User: The target is the protein ElaA: MVNWKVSKLSNLSATQLYELIQLRINVFVVEQNCPYSELDGKDLNEGVKHLIGTTKSGEVMAYARLLPPGVSYASPSIGRVIVKNTYRTGGMGHQLIAKSVSECEKTWPEQDITISAQQHLQSFYSQHGFKVIGEPYLEDSIPHLKMIRTAS
The starting design is a 92-residue minibinder: GEEKEILREFLSELGVILYSVDVYGGENSEEVKELIEKVRKEQKKLRKNPDGKSVVKVYEYALEKMKEIAPDLPEFIQFLKEQLEILKKKLQ

Here is the predicted structure of the unmutated complex.
Amino acid sequence: MVNWKVSKLSNLSATQLYELIQLRINVFVVEQNCPYSELDGKDLNEGVKHLIGTTKSGEVMAYARLLPPGVSYASPSIGRVIVKNTYRTGGMGHQLIAKSVSECEKTWPEQDITISAQQHLQSFYSQHGFKVIGEPYLEDSIPHLKMIRTAS
Amino acid sequence: GEEKEILREFLSELGVILYSVDVYGGENSEEVKELIEKVRKEQKKLRKNPDGKSVVKVYEYALEKMKEIAPDLPEFIQFLKEQLEILKKKLQ
Repeated sequence: MVNWKVSKLSNLSATQLYELIQLRINVFVVEQNCPYSELDGKDLNEGVKHLIGTTKSGEVMAYARLLPPGVSYASPSIGRVIVKNTYRTGGMGHQLIAKSVSECEKTWPEQDITISAQQHLQSFYSQHGFKVIGEPYLEDSIPHLKMIRTAS
Repeated sequence: GEEKEILREFLSELGVILYSVDVYGGENSEEVKELIEKVRKEQKKLRKNPDGKSVVKVYEYALEKMKEIAPDLPEFIQFLKEQLEILKKKLQ
């Protein structure tokens, strides 16, 4: 069972922020063995939401960053999708994306959602209503697709 | 040089695909999790001083094991296959 919370940066304690950043770095830089500047400045934009999934005991198990319109795209976007190593089972990735979409819809109603998806995840995101727009491109040497989920 | 930089990029791509398998692959067997851990150990070791033959071997191992133990993950298998072919071309 996952306890989901959506928080603004300003509502996180220093300890909560430290743990969140530690999780992002441990996954995207350390675990993926991919050195890059993970803190991209976007976390500081007004309206950014942090979707955090915790266990009953409060351990962070899942995370996504929800960017408001105008930060990466004209529409809201989802990124920094994390399922902590020990919780990667039972379709947790699908649950996290479904929750991310739902929270974007609540926060920015009647808006499309835009993502830059790794090409090998096209079918995964298509199951959540995202459709490919345009041609593949390289991002950090990995093929990506711009995908849009149109507002209902 | 330039070759080692290219090899490090391919090792980083391997890290990204392994994360994708672990998070987005659905129900992963114990064999898949063991494969991911083994490949990550080799990836970390090779990043220090990579060479073309060793990086190709890690990709080939990952691809063959994924075909054997996770045939239900065709997009990830296809990604490994395509990146391995690109790597081989860059090394010729």
Where do they meet?

Advisor: Binder helix 1 lies across ElaA, from target C34 and I142 to target V81, V83, R88, L121 and F124. Helix 2 meets target E31 to N33, and helix 4 sits by target H120. Every structure and outcome here comes from computation, not from measurement.

User: What does V16L do?

Advisor: V16, in helix 1, rests against target I142. With leucine, computed binding goes down sharply, and no reliable bound structure emerges. The space probably fits a compact valine but not a longer side chain.

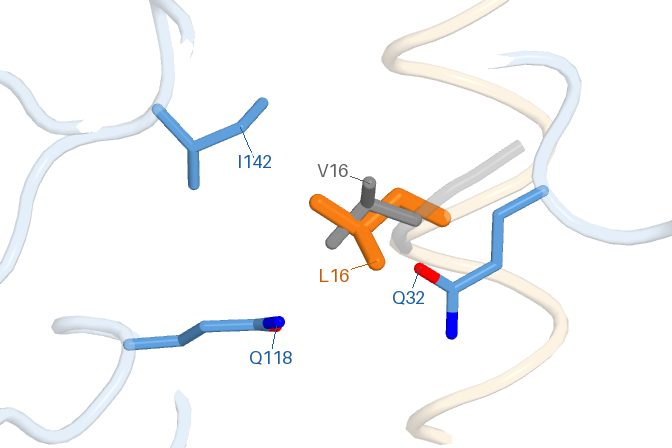
V16L beside target Q32, Q118 and I142, with the old side chain gray, the new one orange and target residues blue. These views use one predicted model apiece and draw its polar contacts as dashes; some don't hold up in repeat predictions, and the text doesn't count them.

User: And Y24F?

Advisor: Y24, in helix 1, lies among target V81, L121 and F124. Computed binding goes up. Phenylalanine keeps those neighbors and adds target G93, suggesting that this nonpolar patch prefers a ring without a hydroxyl. This design becomes the template, the best so far, on which further substitutions are made and judged.

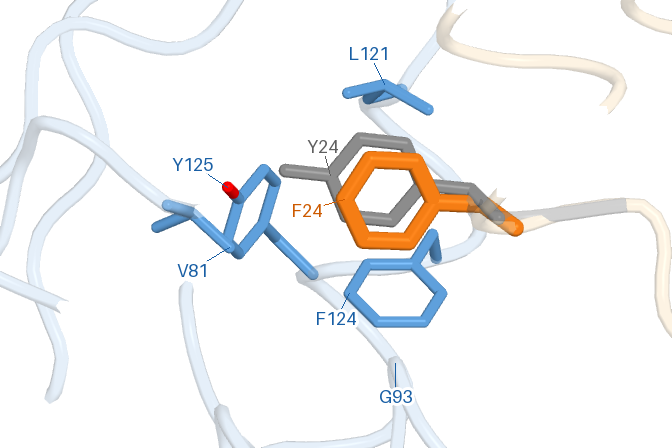
Y24F with target V81, G93, L121, F124 and Y125.

User: What about G15Y?

Advisor: G15, in helix 1, only grazes target Q32. The substitution sends computed binding far down. The binder has no dependable placement, perhaps because a bulky ring cannot fit where glycine sits.

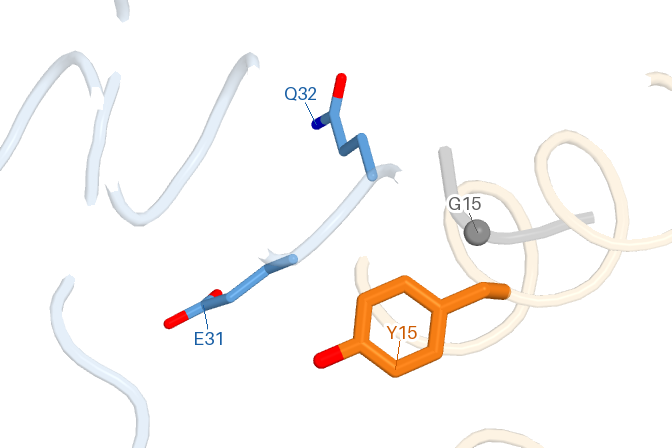
G15Y near target E31 and Q32.

User: How does V23S fare?

Advisor: V23, in helix 1, touches target V83 and R88. Computed binding goes down. Serine hydrogen-bonds to target R88 but loses target V83, so the polar bond apparently cannot replace nonpolar packing.

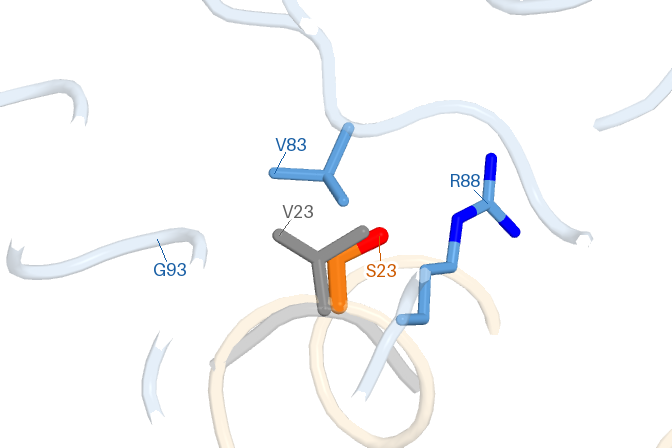
V23S with target V83, R88 and G93.

User: What happens with I17Q+E27I?

Advisor: In the template, I17 of helix 1 brushes target H120, and loop residue E27 skims target G90. The pair takes computed binding down steeply. No trustworthy complex is predicted, and such light contacts do not reveal which substitution is responsible.

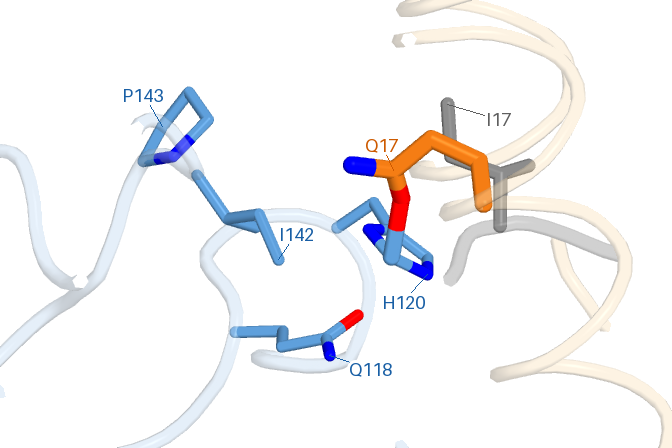
I17Q with target Q118, H120, I142 and P143.

User: And S12K?

Advisor: S12, in helix 1, sits against target C34. Here computed binding goes down. Lysine keeps that contact, reaches target I142 and hydrogen-bonds to the backbone of target D140. However, binder R47 and E75 lose bonds to the backbones of target N33 and S123, so the longer side chain may shift the binder.

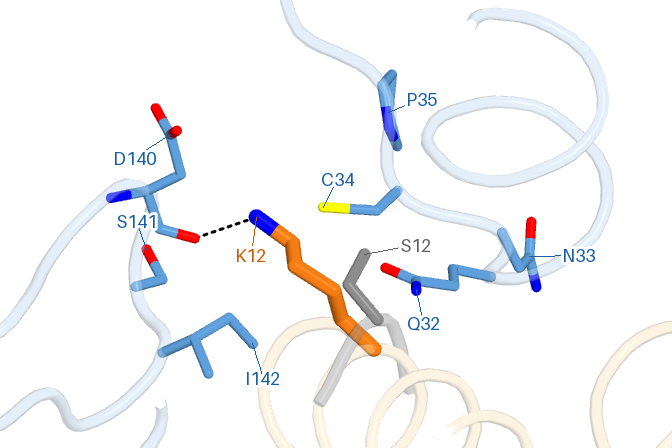
S12K with target C34, D140, I142 and their neighbors.

User: What does E9Y do?

Advisor: E9, in helix 1, touches and hydrogen-bonds to target S141. With tyrosine, computed binding goes down. The new residue still touches that serine but bonds to its backbone. Flexible glutamate may suit this polar loop better than a stiff ring.

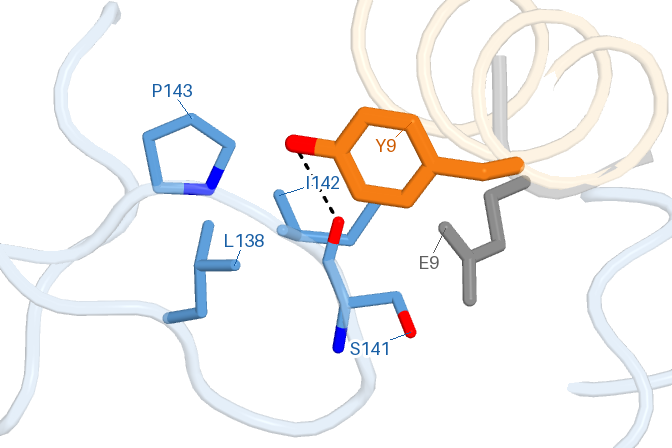
E9Y near target L138, S141, I142 and P143.

User: How about R40N?

Advisor: R40, in helix 2, forms a salt bridge with target E31, though it lies near the like-charged target R88. Computed binding goes down in this design. Asparagine bonds only to the backbone of target E31, and binder Y19 and R47 also lose hydrogen bonds. The salt bridge seems worth the nearby repulsion.

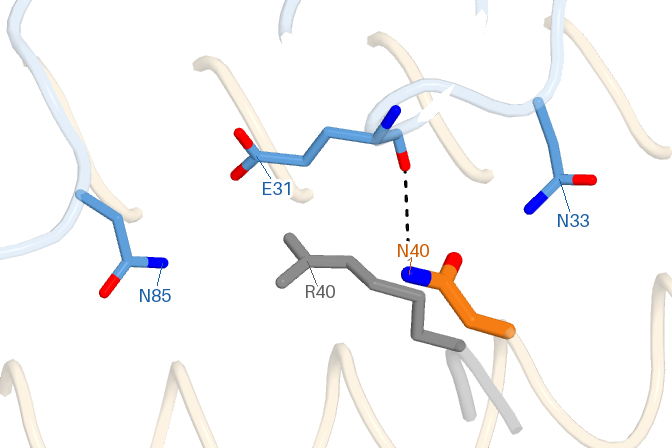
R40N with target E31, N33 and N85.

User: And F24E?

Advisor: F24 nestles against target V81, G93, L121 and F124. Glutamate brings computed binding down. Of those partners it retains only target F124, which fits a nonpolar patch poorly suited to a charge.

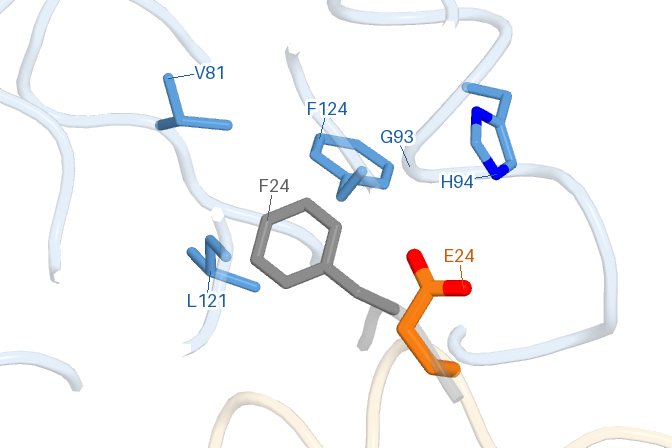
F24E with target V81, G93, H94, L121 and F124.

User: What comes of D22N?

Advisor: D22, in helix 1, makes a salt bridge with target R88 while close to the negative target E31. Computed binding goes down, and the bound arrangement is uncertain. Asparagine is similar in size but neutral, which points to the lost charge as the cause.

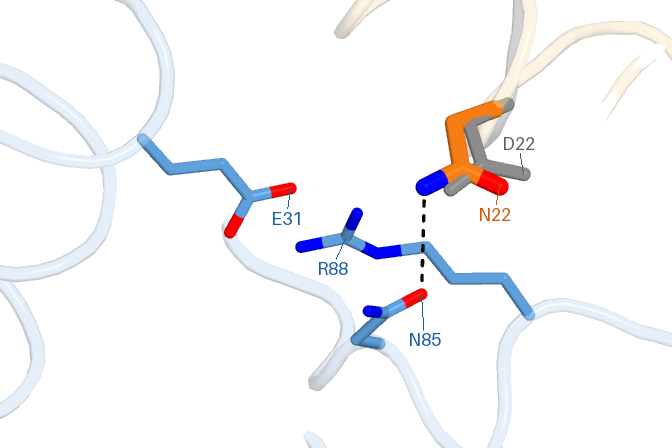
D22N near target E31, N85 and R88.

User: What about E27A+K33A?

Advisor: Loop residue E27 lightly touches target G90, as K33 of helix 2 does target R88. Together, the substitutions move computed binding down. Neither alanine holds a lasting contact with ElaA, but losing such faint contacts does not clearly explain the result.

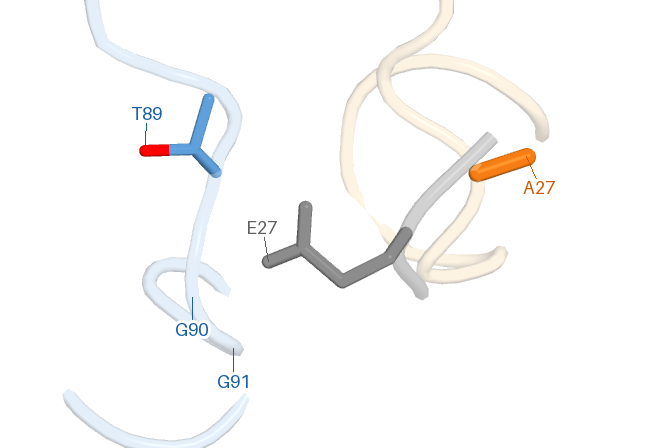
E27A beside target T89, G90 and G91.

User: How does F76Y fare?

Advisor: F76, in helix 4, leans on target H120 and L121. Computed binding goes up by a large margin. Tyrosine keeps the same partners. Elsewhere, binder E13 gains contact with target S141 and binder E75 a hydrogen bond to target S123, while binder S20 and F24 lose some packing. The binder may settle differently, though the contacts do not explain so large a gain. The template now carries Y24F+F76Y.

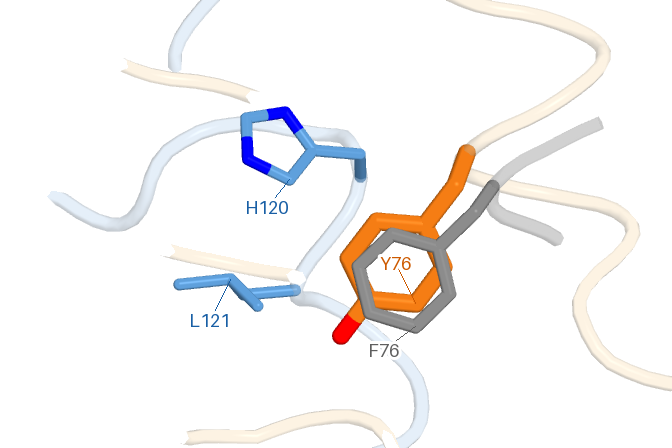
F76Y with target H120 and L121.

User: And E13Y+Y19S?

Advisor: Both lie in helix 1. E13 touches target S141 and I142, while Y19 fits against target V27, Q32 and R88 and hydrogen-bonds to the backbones of target V81 and V83. Computed binding goes far down, leaving no credible bound model. Serine is probably too short to do tyrosine's job, but E13Y may contribute too.

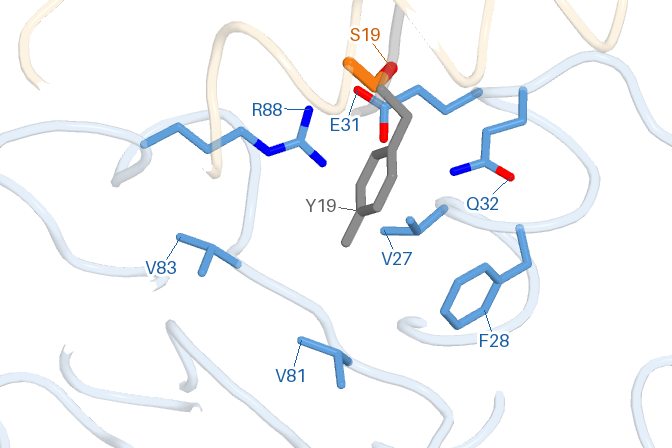
Y19S with target V27, Q32, V81, V83, R88 and their neighbors.

User: What does K33R+F79M do?

Advisor: K33, in helix 2, grazes target R88, and F79, in helix 4, has marginal contact with target H120, I142 and P143. Computed binding goes down. Arginine hydrogen-bonds to target N85 and methionine meets target Q119, H120 and P143, while binder I17 loses target H120. The contacts single out neither substitution as the cause.

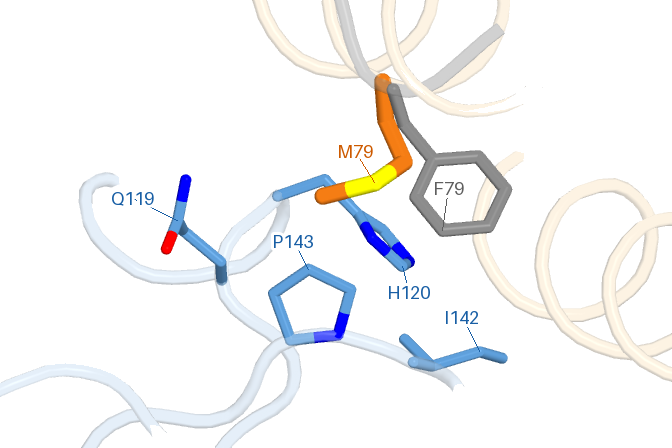
F79M with target Q119, H120, I142 and P143.

User: What happens with E13K+Q43V?

Advisor: E13, in helix 1, rests on target S141 and I142. Q43, in helix 2, touches target N33 and bonds to the backbone of target Q32. With both changed, computed binding goes up. Lysine keeps its neighbors and adds a hydrogen bond to the backbone of target S141, while valine retains only target N33. The new bond, or a positive charge near target D140, may help, but neither substitution can be credited alone. Both join the template.

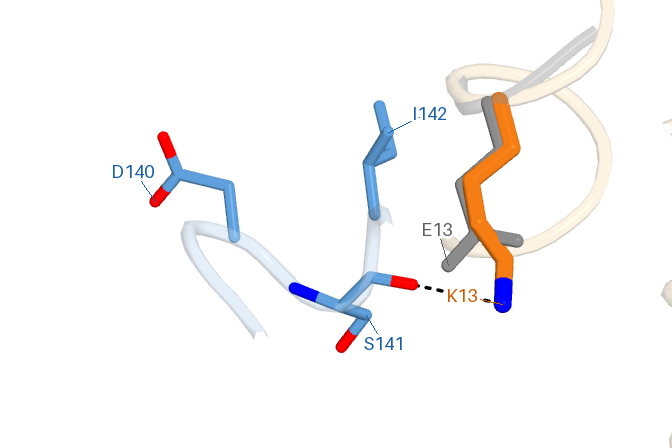
E13K beside target D140, S141 and I142.

User: And K13V+Y59F?

Advisor: K13 touches target S141 and I142 and bonds to the serine's backbone, whereas Y59, in helix 3, has no persistent target contact. This pair brings computed binding down. Valine keeps only target I142, and F59 stays off the interface. Losing target S141 is a plausible reason, although Y59F could affect the binder's own fold.

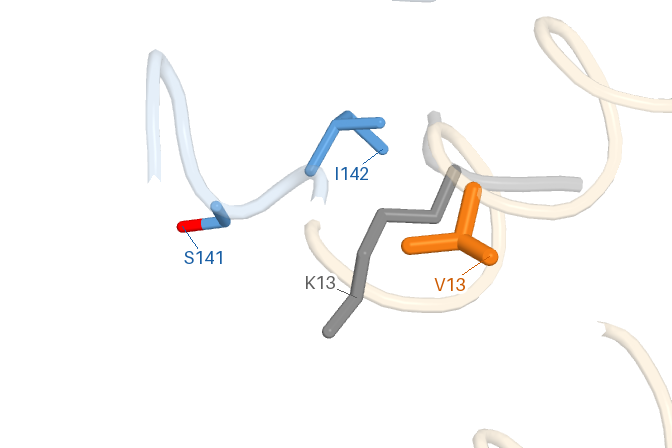
K13V with target S141 and I142.

User: How about Y19Q+F79L?

Advisor: Y19 contacts target V27, Q32 and R88 and bonds to the backbones of target V81 and V83, while F79 lies against target H120. Computed binding goes down heavily, with no reliable placement of the binder. Both designs that replace Y19 fare badly, suggesting that it is an anchor, though each carries another substitution.

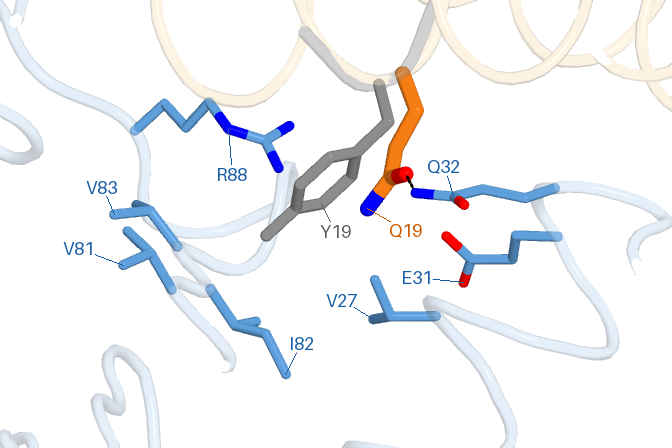
Y19Q among target residues including V27, Q32, V81, V83 and R88.

User: What does E27R do?

Advisor: E27, in its loop, just brushes target T89 and G90. Computed binding stays about level, and the template is unchanged. Arginine finds no stable partner, so the charge here seems to matter little.

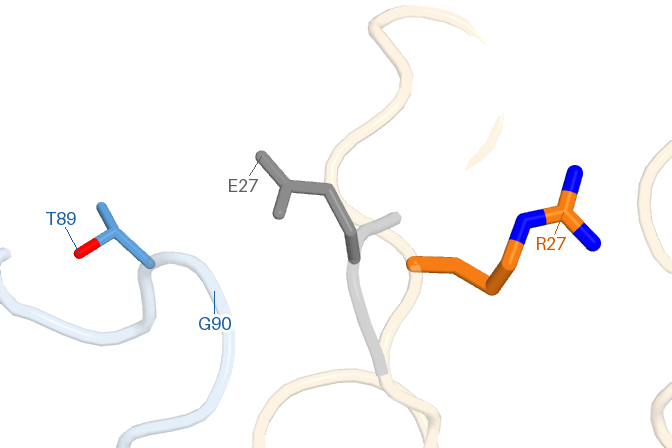
E27R near target T89 and G90.

User: Which design is best overall?

Advisor: The one carrying E13K+Y24F+Q43V+F76Y, whose modelled interface is confident and whose computed binding is far above the start's: GEEKEILREFLSKLGVILYSVDVFGGENSEEVKELIEKVRKEVKKLRKNPDGKSVVKVYEYALEKMKEIAPDLPEYIQFLKEQLEILKKKLQ

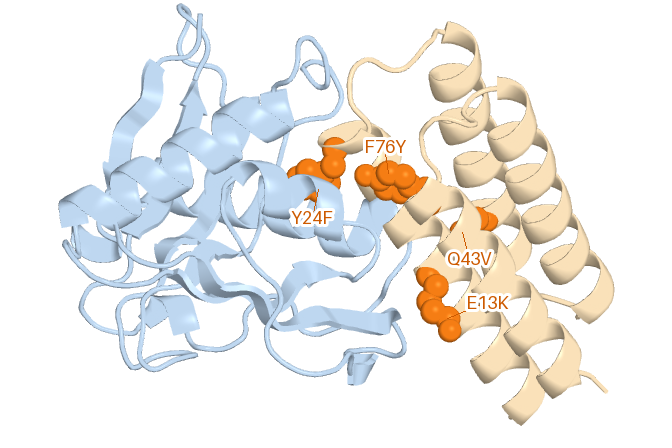
The whole final complex, with ElaA pale blue, the binder pale orange and side chains that differ from the start as orange spheres.

User: What does this target want from a binder?

Advisor: The predictions favor a closely fitted helix 1. That means little bulk at binder positions 12 and 15, and valines at 16 and 23 against target I142 and V83. Phenylalanine at 24 suits the nonpolar patch of target V81, L121 and F124, and tyrosine at 19 probably anchors the helix through both packing and bonds to the target backbone.

Around that core, they favor complementary polar groups: binder D22 opposite target R88, binder R40 opposite target E31, and binder E9 by target S141. In helix 4, tyrosine at 76 is strongly preferred to phenylalanine against target H120 and L121. Binder K13 and V43 are favored as a pair, while position 27 accepts either charge.

The predictions argue against crowding helix 1, putting polar side chains at 23 or 24, or removing the salt bridges. Extra contacts alone do not ensure stronger computed binding.